Engineer: The target is competence protein ComFB from an unclassified Candidatus Omnitrophota, possibly just one domain: MSMTVSTKKISKQGGLFNYMEELADYCLNDLLTEYKGQRFSDTSRQDIKALALNRLWPMYTTTPAGRNFLKKIVTEDDVENDVVRELRVAIDKVRQNPRG

The starting nanobody, numbered sequentially rather than by an antibody scheme, is: EVQLVESGGGLVQAGDSLRLSCTASGRTSSNSNMAWFRQAPGKEREFVSVIQRLMGITDYADSVRGRFSISADSAKNTVYLQMNSLKPEDTAVYYCAVLSLGRIPSGNGLDVVKHWGQGTQVTVSS

Where does it sit?

Analyst: On the target's Arg55 to Met59 stretch, mostly loop, and on helical residues including Ile73, Asp77, Val79, Asp82 and Glu86. CDR3 makes most of the contacts. All structures and outcomes here are computed, and none is measured.

Engineer: What does S29E/L101D do?

Analyst: It is computed to be strongly unfavorable, with no reliable pose. In the binder, CDR1's Ser29 hydrogen-bonds to target Asp77, and CDR3's Leu101 packs against target Met59, Asp77 and Val79. Both substitutions bring negative charge toward Asp77, probably causing repulsion.

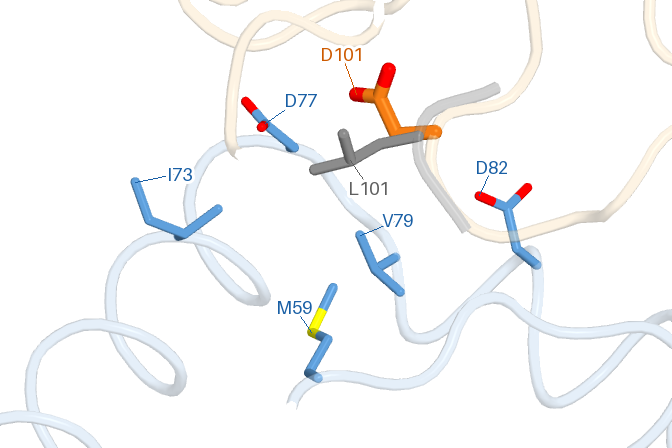
L101D near target Met59, Asp77 and Val79, with the old side chain gray, the new one orange and target residues blue. Each close-up shows one of several predicted models, with close polar atoms joined by dashes; the text follows the consensus of the predictions, so the two can differ.

Engineer: And G102S/I104V/D111A, all in CDR3?

Analyst: Strongly unfavorable in the computation, and the binder cannot be placed confidently. Its Gly102 and Ile104 make backbone hydrogen bonds to target Trp57 and Arg55 respectively, while its Asp111 forms a salt bridge with Arg55. Alanine cannot keep that bridge, and the other substitutions may disturb the backbone pairing.

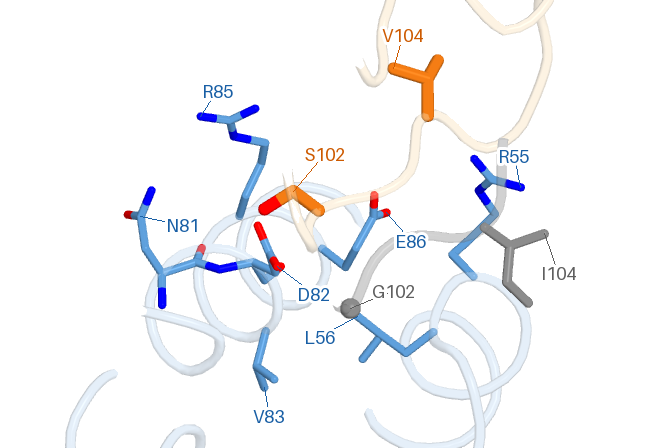
G102S and I104V laid onto the earlier pose, near target Arg55, Leu56 and Asp82.

Engineer: How about L54D/S100A?

Analyst: This too is computed to be very unfavorable, leaving the pose uncertain. CDR2's Leu54 rests on target Ile73, a poor partner for a carboxylate, and alanine removes the hydroxyl linking binder Ser100 to target Asp82.

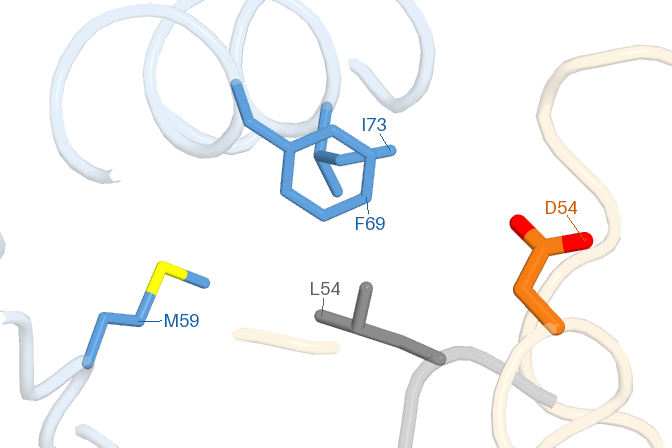
L54D laid onto the earlier pose, near target Met59, Phe69 and Ile73.

Engineer: What about S29K/G102R?

Analyst: The computed effect is strongly unfavorable, with no dependable pose. Positive charges might seem suited to target Asp77 and Asp82, but long side chains may not fit where the binder's serine and glycine hydrogen-bond to them.

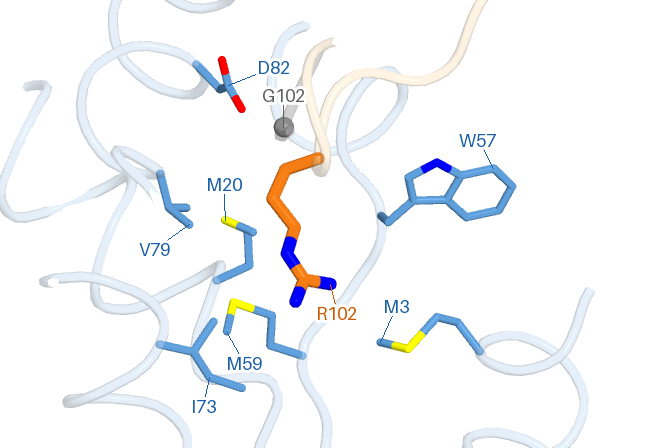
G102R near target Met20, Trp57, Val79 and Asp82.

Engineer: And N31D/S32G/G102L?

Analyst: It is computed to be unfavorable. Binder Leu102 keeps the backbone bonds and adds packing on target Met20, Val79 and Asp82, while binder Lys114 gains a salt bridge to target Asp78. However, the substituted CDR1 residues lose touch with target Ile73 and Asp77, binder Ser29 loses its hydrogen bond, and binder Leu101 leaves Asp77 and Val79. Those losses apparently outweigh the gains.

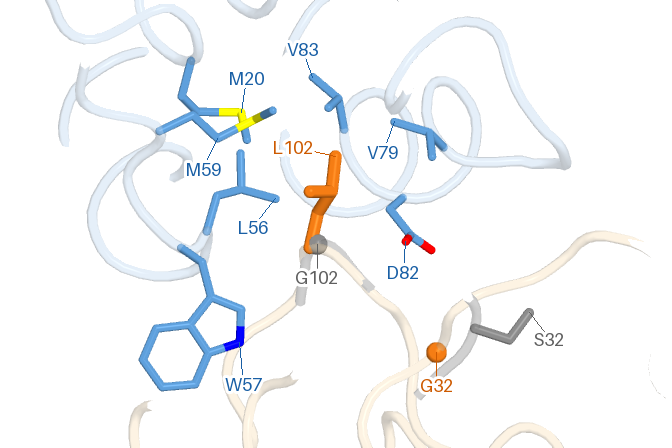
G102L and S32G, with target Met20, Trp57, Val79 and Asp82.

Engineer: What does S100A/G109N give?

Analyst: This pair is computed to be favorable and becomes the current lead. Binder Ala100 gives up the hydrogen bond to target Asp82, and Asn109 grazes target Arg55, where glycine had no steady contact. In CDR2, Met55 now packs on target Met59 and Ile57 on target Trp57, which may explain the gain. Since S100A is tolerated here, L54D looks the likelier problem in the earlier pairing.

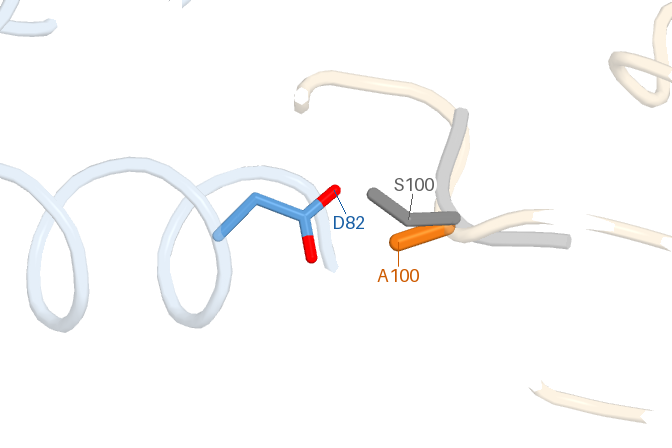
S100A beside target Asp82.

Engineer: On that lead, what about N31Q/I57S/D111Y?

Analyst: It is computed to be strongly unfavorable, without a trustworthy pose. Binder Asn31 and Asp111 only brush the target, so a plausible cause is serine removing Ile57's hydrophobic packing against target Trp57.

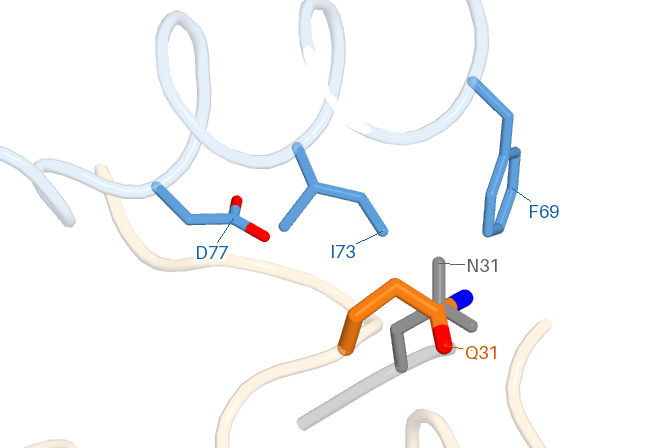
N31Q near target Phe69, Ile73 and Asp77.

Engineer: And Q52K/M55Y/L101H?

Analyst: Again the computation is very unfavorable and yields no clear pose. Binder Gln52 packs on target Trp57, Met55 on target Met59, and Leu101 on target Asp77 and Val79. A charge and two polar rings may fit these largely nonpolar contacts poorly.

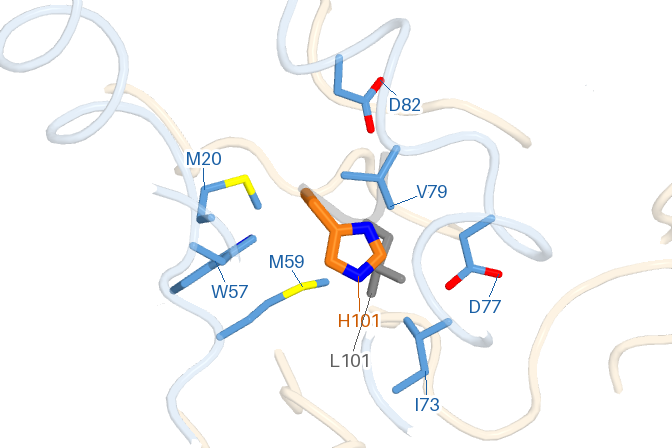
L101H near target Met59, Asp77 and Val79.

Engineer: How does L101I/I104L/P105T fare?

Analyst: It is computed to be strongly unfavorable, with the pose unresolved. Binder Leu101 lies against target Val79, and Ile104 and Pro105 against target Trp57. Altered branching and the loss of proline's rigidity could reshape CDR3.

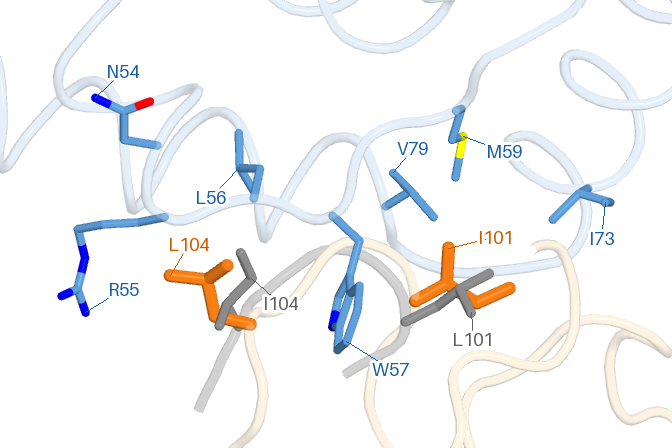
L101I and I104L near target Arg55, Trp57 and Val79.

Engineer: And I57W/A100K/I104P?

Analyst: The computed outcome is heavily unfavorable, and no pose is credible. Proline lacks an amide hydrogen, which may break binder position 104's backbone pairing with target Arg55. The tryptophan and lysine could also crowd target Trp57 and Asp82.

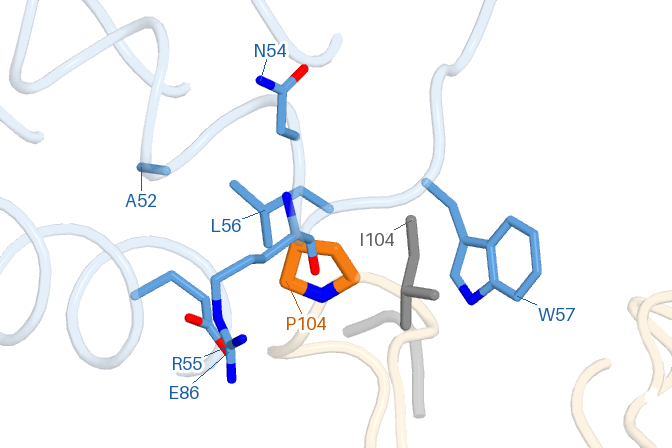
I104P laid onto the earlier pose, near target Arg55, Leu56 and Trp57.

Engineer: What about S29T/L101F?

Analyst: That is computed to be strongly unfavorable. Binder Thr29 grazes target Asp77 as serine does, and Phe101 keeps leucine's partners while adding target Met59 and Ile73. The contacts don't explain the decline.

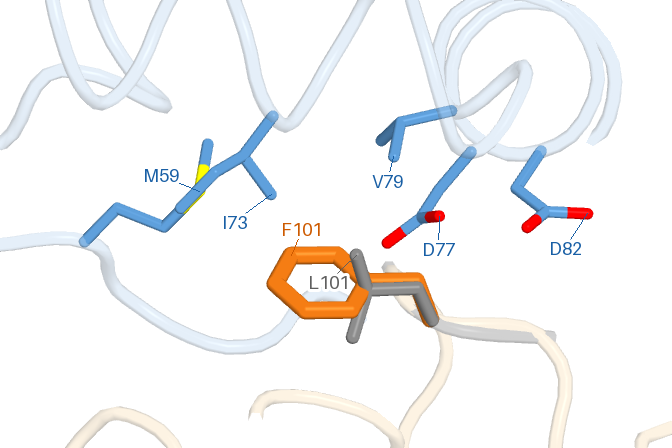
L101F among target Met59, Ile73, Asp77 and Val79.

Engineer: And N31Y/L99V/A100S?

Analyst: Favorable, as computed, and all three substitutions enter the current lead. Where asparagine only skims target Ile73, binder Tyr31 packs on both Ile73 and Phe69, a hydrophobic patch suited to a ring. Binder position 99 still has no steady contact, and the restored Ser100 just brushes target Asp82. Tyrosine is the likeliest contributor, though it isn't isolated.

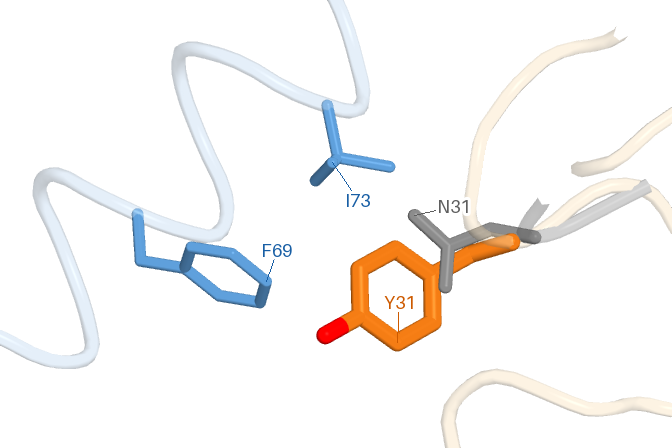
N31Y beside target Phe69 and Ile73.

Engineer: What does Q52V/I104K do?

Analyst: It is computed to be favorable, so this mutant is now the current lead. Binder Val52 packs on target Trp57, as glutamine did. Lys104 preserves isoleucine's backbone bond to target Arg55 and its packing from Arg55 to Trp57, and adds packing and a hydrogen bond at target Asn54. Lysine seems to combine a nonpolar stem with a tip that can reach that residue's backbone.

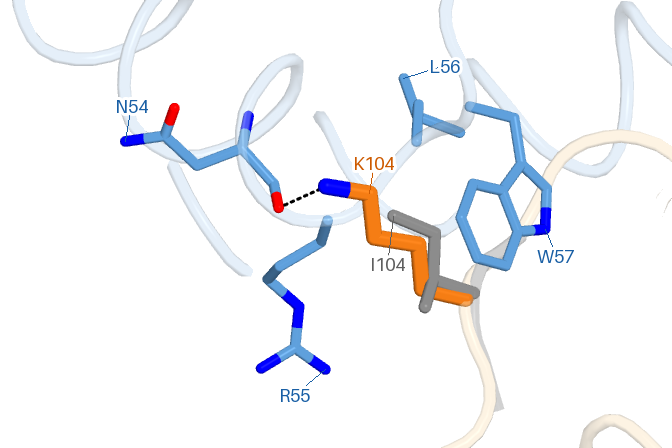
I104K along target Asn54, Arg55, Leu56 and Trp57.

Engineer: And the reversions Y31N/K104I?

Analyst: Together they are computed to be unfavorable. Binder position 31 loses target Phe69, position 104 loses target Asn54, and binder Ile57 comes off target Pro58. This supports tyrosine and lysine as a pair without separating their contributions.

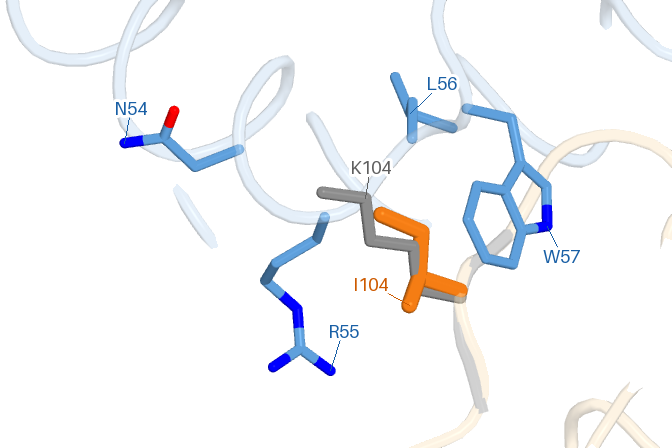
K104I along target Asn54, Arg55, Leu56 and Trp57.

Engineer: How about N33I/R103Y?

Analyst: The computation makes it strongly unfavorable, with no settled pose. Binder Asn33 only grazes target Trp57. Binder Arg103, though near the target's positive Arg55 and Arg85, packs on Asp82, Arg85 and Glu86 and forms a salt bridge with Glu86. Tyrosine cannot supply that bridge, which may be the main cost.

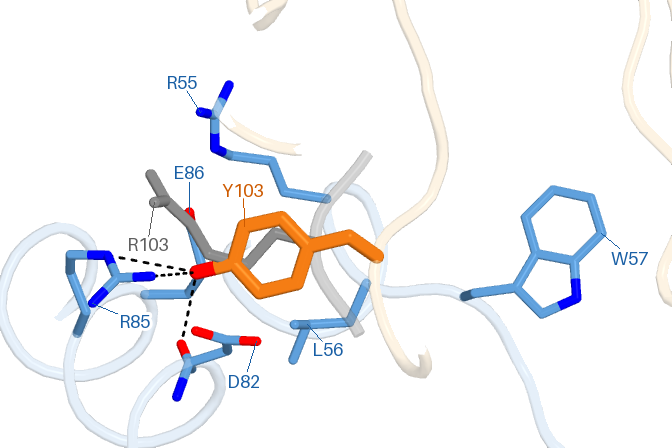
R103Y near target Asp82, Arg85 and Glu86.

Engineer: And V52L/K104V?

Analyst: It is computed to be very unfavorable. Binder Leu52 still touches target Trp57, but Val104 gives up target Asn54. CDR2 also loosens: Leu54 leaves target Met59 and Leu70, and Ile57 leaves target Trp57. Either substitution could be responsible.

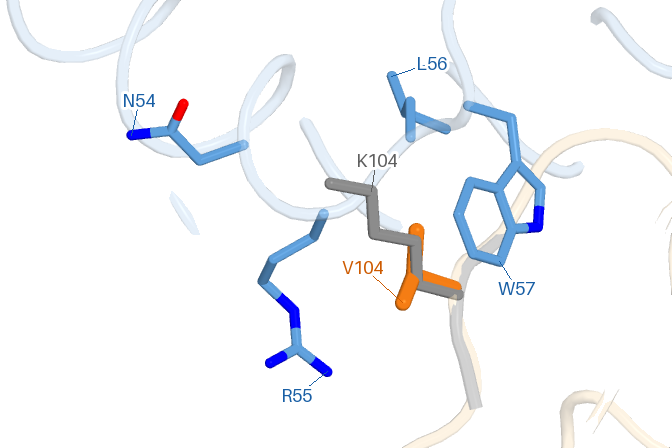
K104V along target Asn54, Arg55, Leu56 and Trp57.

Engineer: What about M55D/R103N?

Analyst: Its computed effect is strongly unfavorable. Binder Asp55 abandons methionine's packing on target Pro58 and Met59, and the same Leu54 and Ile57 contacts disappear. Binder Asn103 hydrogen-bonds to target Arg85 and Glu86 and avoids the like-charge neighbors, but apparently cannot offset the lost salt bridge and packing.

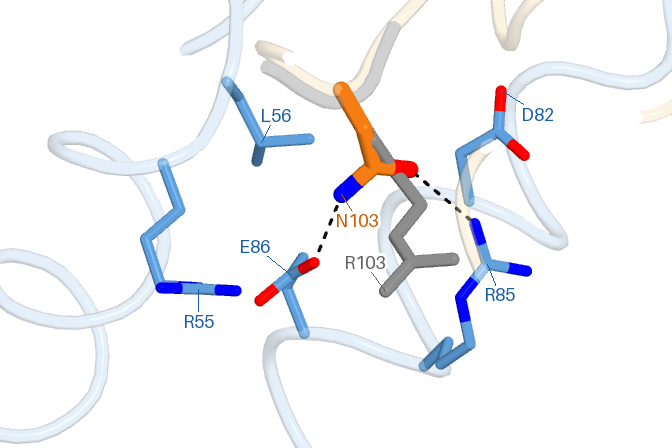
R103N near target Asp82, Arg85 and Glu86.

Engineer: And V52R/K104R?

Analyst: This is computed to be strongly unfavorable. Binder Arg52 stays on target Trp57 and adds a hydrogen bond to target Pro58's backbone, yet those Leu54 and Ile57 contacts vanish again. Binder Arg104 misses target Asn54, suggesting that positive charge alone does not replace lysine.

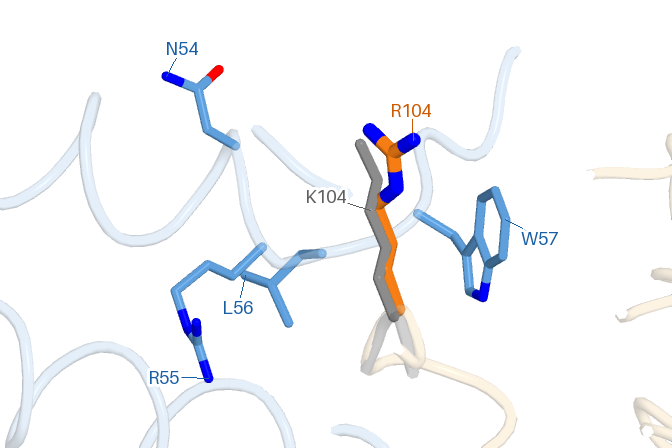
K104R along target Asn54, Arg55, Leu56 and Trp57.

Engineer: What does Y31L/D59N give?

Analyst: It is computed to be unfavorable. Binder Leu31 keeps target Phe69 and Ile73 as partners, and CDR2's position 59 loses only a faint touch on target Trp57. A ring may cover the patch better, but the contacts leave the cause open.

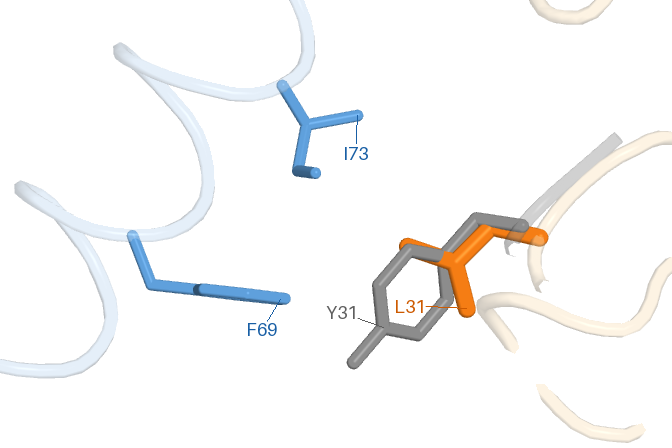
Y31L beside target Phe69 and Ile73.

Engineer: Which design is best overall?

Analyst: The lead carrying N31Y/Q52V/L99V/I104K/G109N, computed to be far more favorable than the start, with a confidently predicted interface: EVQLVESGGGLVQAGDSLRLSCTASGRTSSYSNMAWFRQAPGKEREFVSVIVRLMGITDYADSVRGRFSISADSAKNTVYLQMNSLKPEDTAVYYCAVVSLGRKPSGNNLDVVKHWGQGTQVTVSS

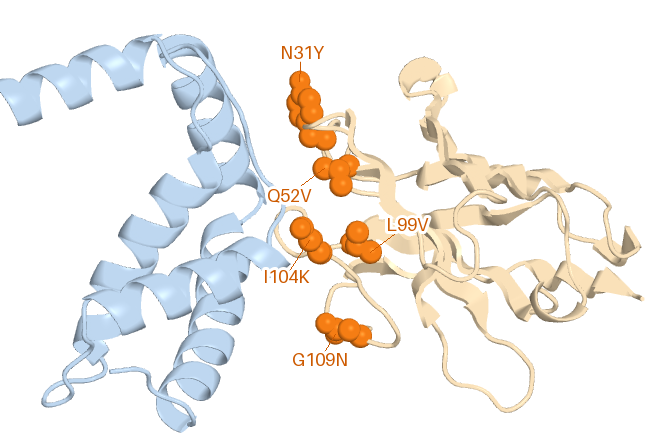
The whole final complex, target pale blue and binder pale orange, with side chains that differ from the start as orange spheres.

Engineer: So what does this target want from a binder?

Analyst: The predictions favor a CDR3 whose backbone pairs with target Trp57 and Arg55 through Gly102 and Lys104, with the lysine also reaching target Asn54. Around them, binder Leu101 covers target Val79, Pro105 rests on target Trp57, and Ser100 hydrogen-bonds to target Asp82. Binder Arg103 and Asp111 form salt bridges with target Glu86 and Arg85 respectively.

They also favor nonpolar CDR2 side chains, Val50, Val52, Leu54, Met55 and Ile57, spread over target Trp57, Pro58, Met59, Phe69 and Leu70, with binder Tyr31 on target Phe69 and Ile73.

They disfavor mutants that put acids at binder positions 54, 55 or 101, replace Gly102 or Arg103, or enlarge Val52, and added contacts do not guarantee a gain. Because the substitutions always come in groups, each single-position preference remains an inference.